Interviewer: What surface of the target, a DUF4312 family protein from Clostridiaceae, does this nanobody cover? Here are the starting sequences.

Target: MNEELLKEKTLSLTISSEGKTMEELYNSILLKLRKEVYAKAGGYLIQMVPLSFVVKDYHTEEKIEKFLLLFLPKKRVKYFLTAEITVKVKILNSIR

Binder: EVQLVESGGGLVQAGGSLRLSCVASGIIDDLPLMAWYRQPPGNERDWVATIMDEITIYADSVKGRFTVSRDNAKNTLYLQMNSLEPEDTATYYCWDFFNGIWGQGTLVTVSS

Folding the sequences together gives this model.
Amino acid sequence: MNEELLKEKTLSLTISSEGKTMEELYNSILLKLRKEVYAKAGGYLIQMVPLSFVVKDYHTEEKIEKFLLLFLPKKRVKYFLTAEITVKVKILNSIR
Amino acid sequence: EVQLVESGGGLVQAGGSLRLSCVASGIIDDLPLMAWYRQPPGNERDWVATIMDEITIYADSVKGRFTVSRDNAKNTLYLQMNSLEPEDTATYYCWDFFNGIWGQGTLVTVSS
């Protein structure tokens, strides 16, 4: 394989997302990160290695939802995260 | 390849304390976002606590009893569990966000 076909880049990206659980939040952040890396990579992404993760904003919103019976209120929490994430990526520009 | 290995589980009486460790090994850069999960017998895996950068976040069921911390020089994540209750009985798993990997788990049994 030609060395010009395999590149390394360092990308720094700001990703914002939300989720009703921490798992949803994590998965949404990861999905958005992968999409942005793919868009900026200019090739086929082989590897993504984390270098840093800096929290720019984290907060929650809490709401109490009244349920069919007013005696059983439901507490709803939504998690918000904005992070600056730096990754090193290995990219294959052309398979020819 | 990164591996996560949990340790520190065991049998403890209600009201007791345990400290779990999760050691990350292999090709390690920073692991800025890690979490603890637990799976009670016969149930789904539940989120326990997260550390991201300098922020720690806890599930309501463990707030004030559990403390997550880490030592980046040793690539180790800790979970200090105090005032343990029988409902805390579970296999505890360490999780790393960037690599998407889980440890094999460590069993905590809290007897009444």

Designer: A largely hydrophobic patch, where helical residues including M22, Y26 and L30 lie beside strand residues including P50, F53, V55 and Y58. Nanobody numbering is sequential along the chain. All structures and binding effects here are computed, with none tested experimentally.

Interviewer: Would you expect G to Q at binder position 100, in CDR3, to loosen its hold?

Designer: No, the predicted hold tightens. Glycine makes no lasting contact, while glutamine rests against the target's L30, probably extending coverage of the helix. This mutant becomes the parent sequence.

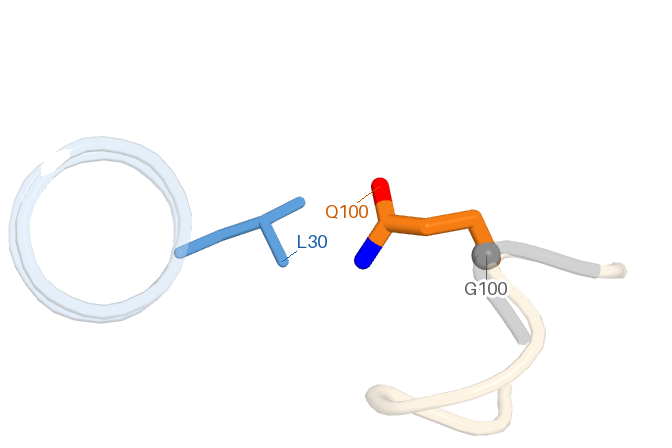
G to Q at position 100 beside target L30, with the old side chain gray, the new one orange and target residues blue. Dashes in these pictures mark polar contacts in a single prediction; the text counts only contacts that most of the models share.

Interviewer: Rate P to L at position 32, in CDR1, together with T to F at 50, in CDR2.

Designer: Very harmful, by prediction. Position 32 shifts from target F53 to S52. F50 still touches target M22 and Y26 but lacks threonine's hydrogen bond to Y26. Binder M52 gains Y26, while D53 loses its backbone hydrogen bond to target V55 and I57 leaves M22. The ring may crowd CDR2, but this pair cannot assign blame.

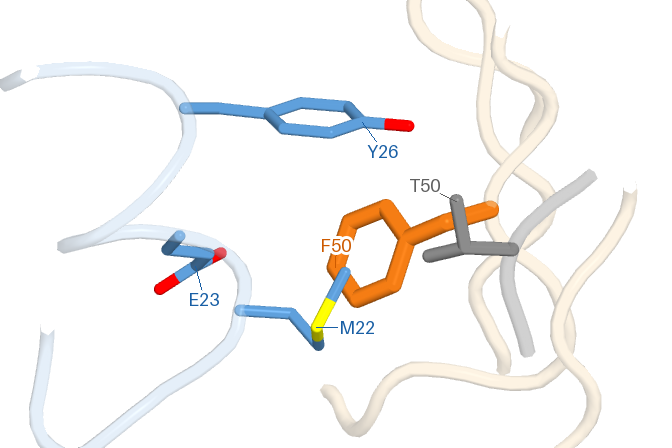
T to F at position 50, with target M22, E23 and Y26.

Interviewer: Does the mutant with I to V at position 55, in CDR2, bind less well than the parent sequence?

Designer: No, about as well in the model. The shorter side chain keeps target V55 and gives up Y58, apparently at little cost. Isoleucine stays.

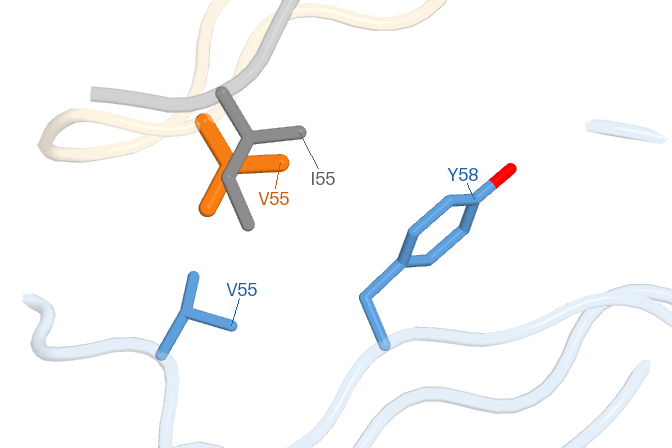
I to V at position 55, with target V55 and Y58.

Interviewer: Is D to I at position 29, in CDR1, predicted to be an improvement?

Designer: No, roughly equal. Aspartate only grazes target P50, isoleucine finds no steady partner, and binder I57 slips off target M22. The added hydrophobic surface seems to go unused, so the parent sequence stands.

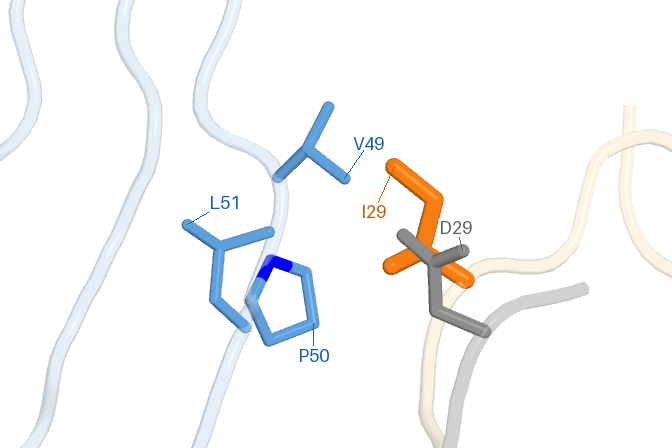
D to I at position 29, with target V49, P50 and L51.

Interviewer: Would you expect L to Y at position 33, in CDR1, plus D to M at 53, in CDR2, to loosen the hold?

Designer: Yes, the predicted loss is large. In the parent sequence, binder L33 sits against target Y26 and F53, and D53 hydrogen-bonds to the backbone of target V55. The mutant cannot be placed reliably, so its contacts are unknown. Tyrosine may be too bulky, and methionine cannot replace that bond; either could be responsible.

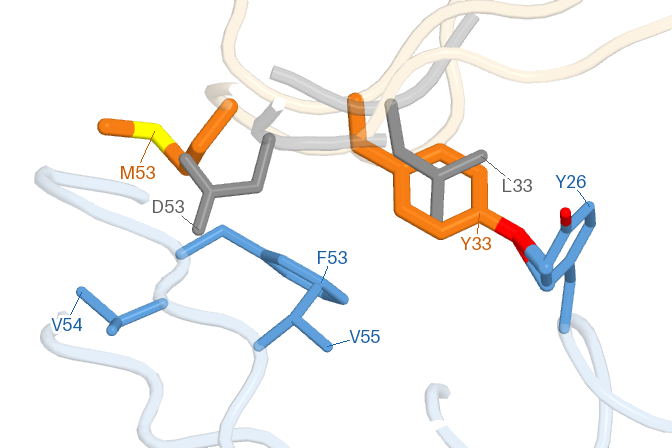
L to Y at position 33 and D to M at 53, with target Y26, F53, V54 and V55.

Interviewer: Rate P to L at position 32 alone.

Designer: Beneficial, the prediction says, and it enters the parent sequence. Leucine trades proline's contact with target F53 for P50 and S52. Binder D29 also settles against P50, M52 against F53, and D53 against V54, suggesting a closer fit along the strand. That points to phenylalanine at 50 as the problem in the earlier pair.

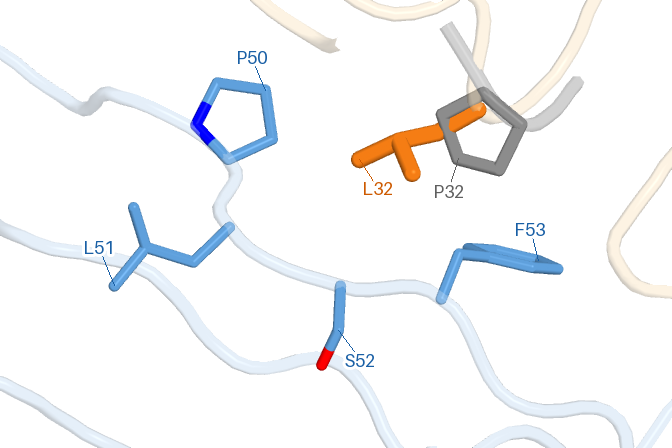
P to L at position 32, with target P50, L51, S52 and F53.

Interviewer: Does the mutant with D to S at position 29 and D to G at 30, both in CDR1, bind less well?

Designer: No, it is predicted to bind better, and both substitutions carry forward. The contacts don't explain why: S29 merely brushes target P50 and L51, where aspartate rested on P50, and position 30 has no steady partner before or after. Less negative charge or a more flexible loop might help, but neither substitution can take the credit alone.

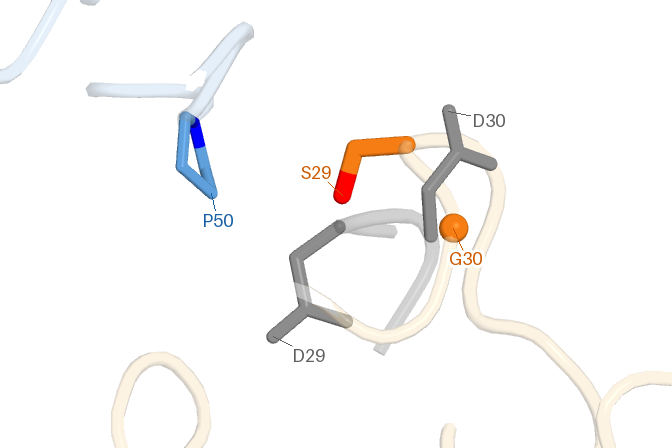
D to S at position 29 and D to G at 30, with target P50.

Interviewer: Is E to R at position 54, in CDR2, a predicted improvement?

Designer: No, about level. Neither side chain engages the target steadily, which may be why reversing the charge matters so little. Glutamate stays.

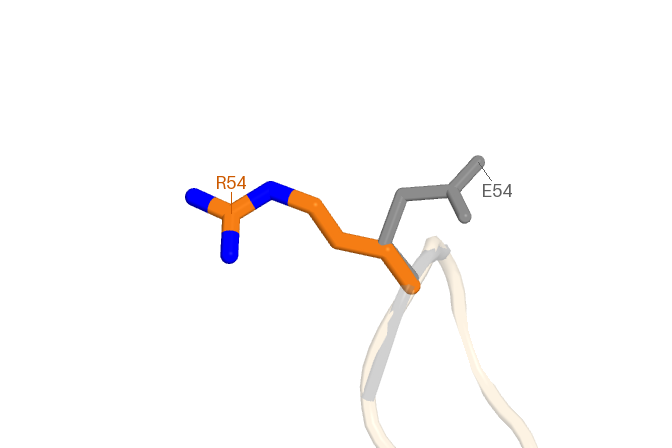
E to R at position 54, with no target residue close enough to draw.

Interviewer: Would you expect I to V at position 55 to loosen the hold of the current parent sequence?

Designer: No, the modelled hold is essentially unchanged. This time valine touches both target V55 and Y58, as isoleucine does. Either branched side chain seems adequate, and isoleucine remains.

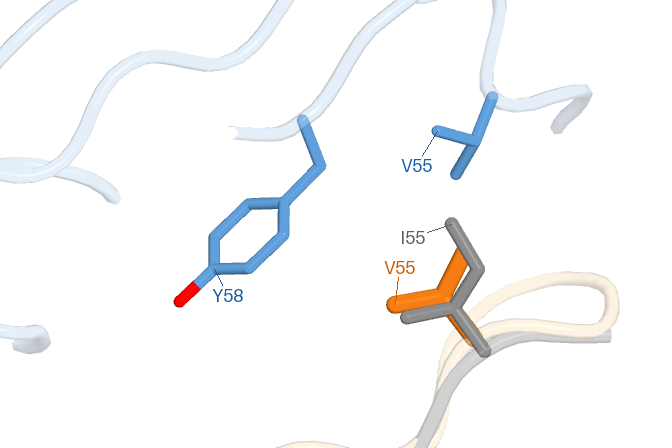
I to V at position 55, with target V55 and Y58.

Interviewer: Rate D to L at position 53.

Designer: Severely harmful to predicted binding. Aspartate lies against target V54 and V55 and hydrogen-bonds to the V55 backbone; leucine only skims F53. Binder M52 also loses target Y58, though I57 regains M22. Leucine's side chain cannot accept a hydrogen bond, nor can methionine's do so well, so aspartate probably anchors this loop to the strand.

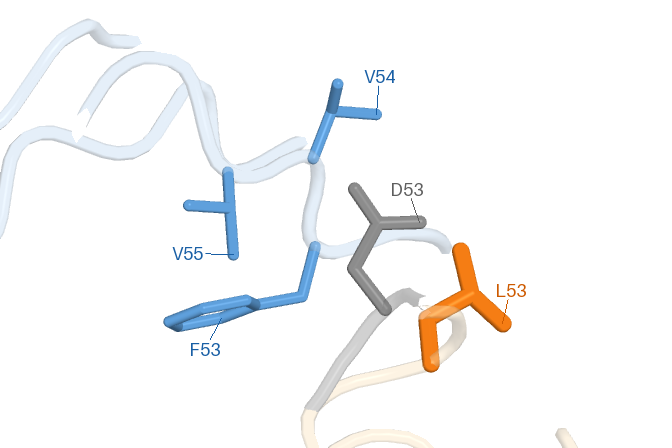
D to L at position 53, with target F53, V54 and V55.

Interviewer: Does the mutant with N to T at position 99, in CDR3, bind less well?

Designer: No, its computed binding is much the same. Although both neighbors touch the target, neither small polar residue here does so consistently. Asparagine is kept.

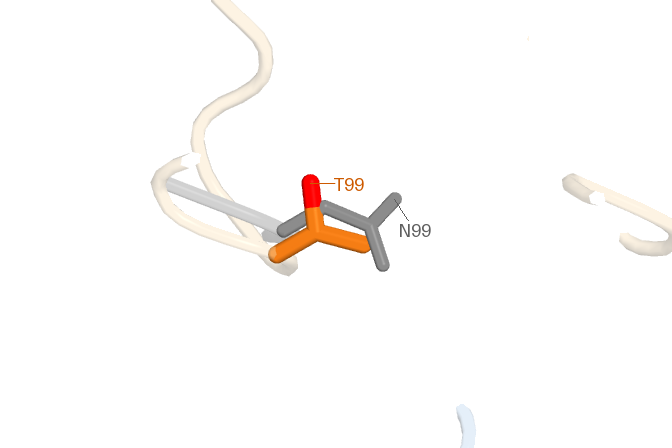
N to T at position 99, with no target residue close enough to draw.

Interviewer: Is I to T at position 28, in CDR1, predicted to improve on the parent sequence?

Designer: No, they are roughly equal. Neither residue holds a target contact, so added polarity seems tolerated. The parent sequence is unchanged.

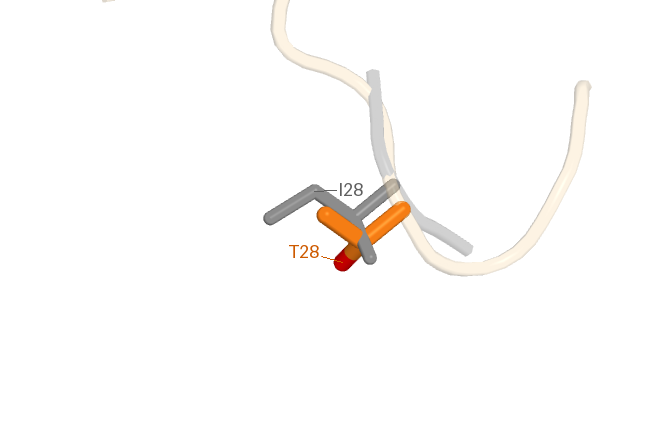
I to T at position 28, with no target residue close enough to draw.

Interviewer: Would you expect I to T at 28 and E to R at 54 together to loosen the hold?

Designer: No, the predicted hold stays about the same. Both positions remain without steady partners, and combining them reveals no benefit. Neither is adopted.

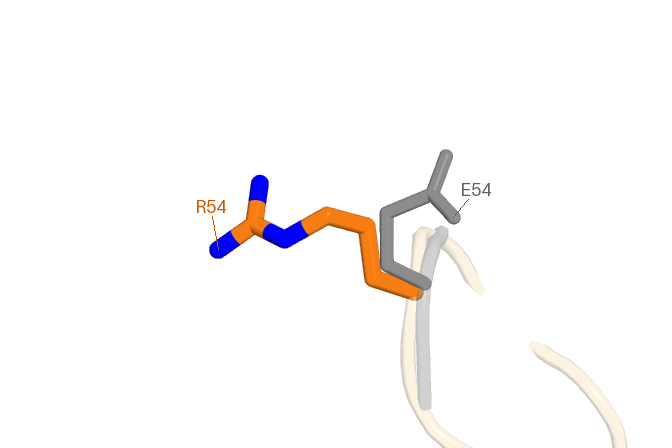
E to R at position 54, with no target residue close enough to draw.

Interviewer: Rate L to G at position 32.

Designer: Harmful, according to the model. Leucine's contacts with target P50 and S52 disappear, leaving a glancing touch on F53. Without a side chain, glycine presumably leaves that surface uncovered.

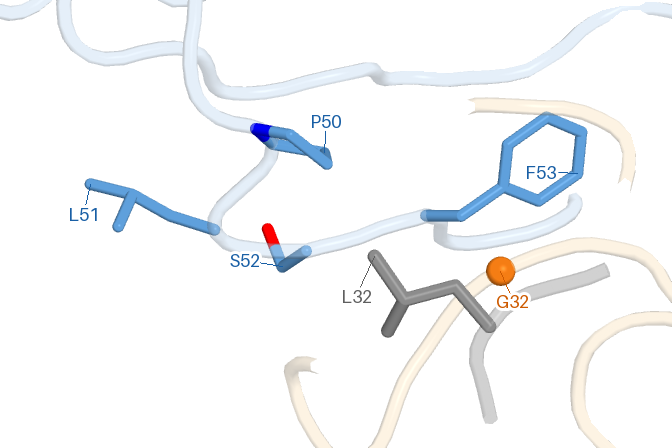
L to G at position 32, with target P50, L51, S52 and F53.

Interviewer: Does the mutant with L to F at position 32 and F to R at 98, in CDR3, bind less well?

Designer: Yes, far less well by prediction. F32 keeps target P50 and S52 and adds F53. R98 hydrogen-bonds to the P50 backbone but forfeits phenylalanine's packing against P50, F53 and I85. Binder F97 also loses target I29, and Q100 loses L30. I suspect the charge is poorly suited to that hydrophobic site, though the pair doesn't isolate it.

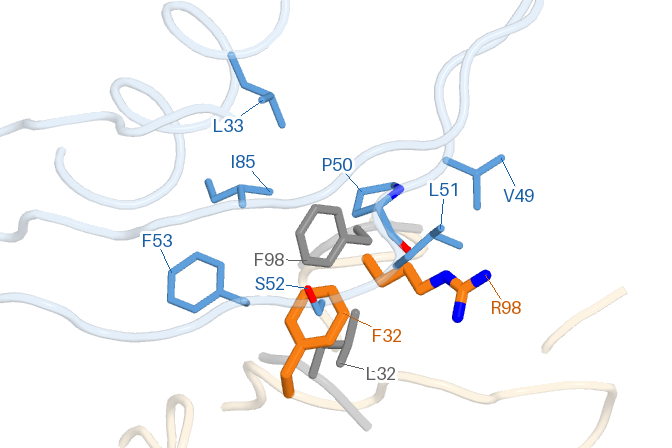
L to F at position 32 and F to R at 98, with target L33, V49, P50, L51, S52, F53 and I85.

Interviewer: Is L to D at position 32 a predicted improvement?

Designer: No, a step backward. Aspartate touches target F53 and hydrogen-bonds to its backbone, but abandons P50 and S52. The new bond apparently cannot repay the lost packing and the cost of drawing a charge out of water. Leucine stays.

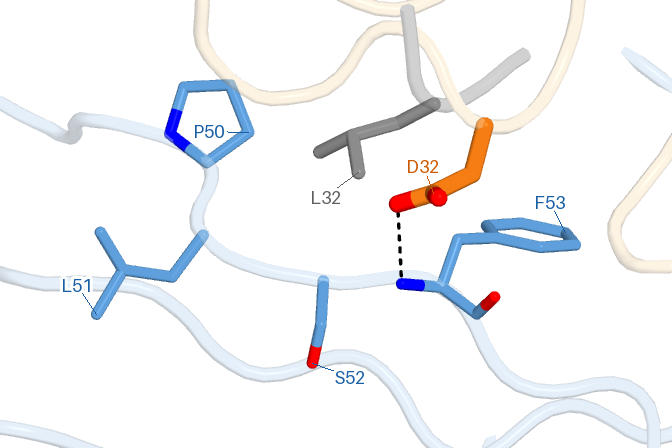
L to D at position 32, with target P50, L51, S52 and F53.

Interviewer: Which design comes out best overall?

Designer: The one carrying S29, G30, L32 and Q100. It has a confidently modelled interface and is predicted to bind far better than the starting nanobody.

Final sequence: EVQLVESGGGLVQAGGSLRLSCVASGIISGLLLMAWYRQPPGNERDWVATIMDEITIYADSVKGRFTVSRDNAKNTLYLQMNSLEPEDTATYYCWDFFNQIWGQGTLVTVSS

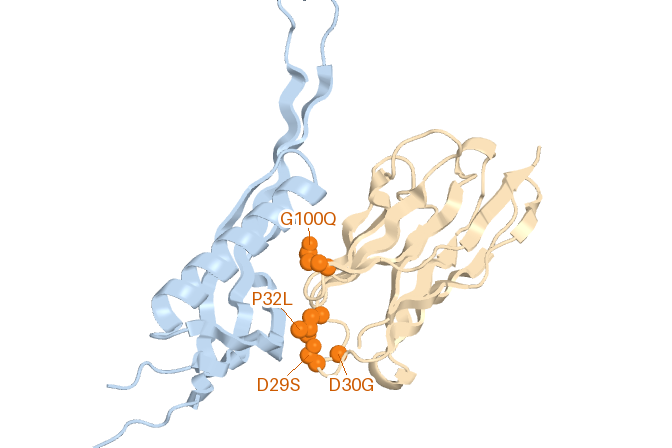
The final complex, with the target pale blue, the binder pale orange and side chains that differ from the start as orange spheres.

Interviewer: What does this target want from a binder?

Designer: The predictions favor hydrophobic coverage with well-placed polar anchors. On the helical side, binder L33, W95 and F97 surround target Y26, W47 covers M22, Y37 meets E23, and Q100 reaches L30. Along the strands, they favor leucine at binder position 32 against P50 and S52, an aromatic F98 against P50, F53 and I85, M52 against F53, V55, Y58 and L81, and isoleucine or valine at 55. The anchors are binder T50, bonding to Y26, and D53, bonding to the target's V55 backbone.

They also favor S29 and G30 as a pair, while positions 28, 54 and 99 tolerate the substitutions tried. They argue against hydrophobic replacements for either anchor, against glycine or aspartate at 32 and, less certainly, against tyrosine at 33 or arginine at 98.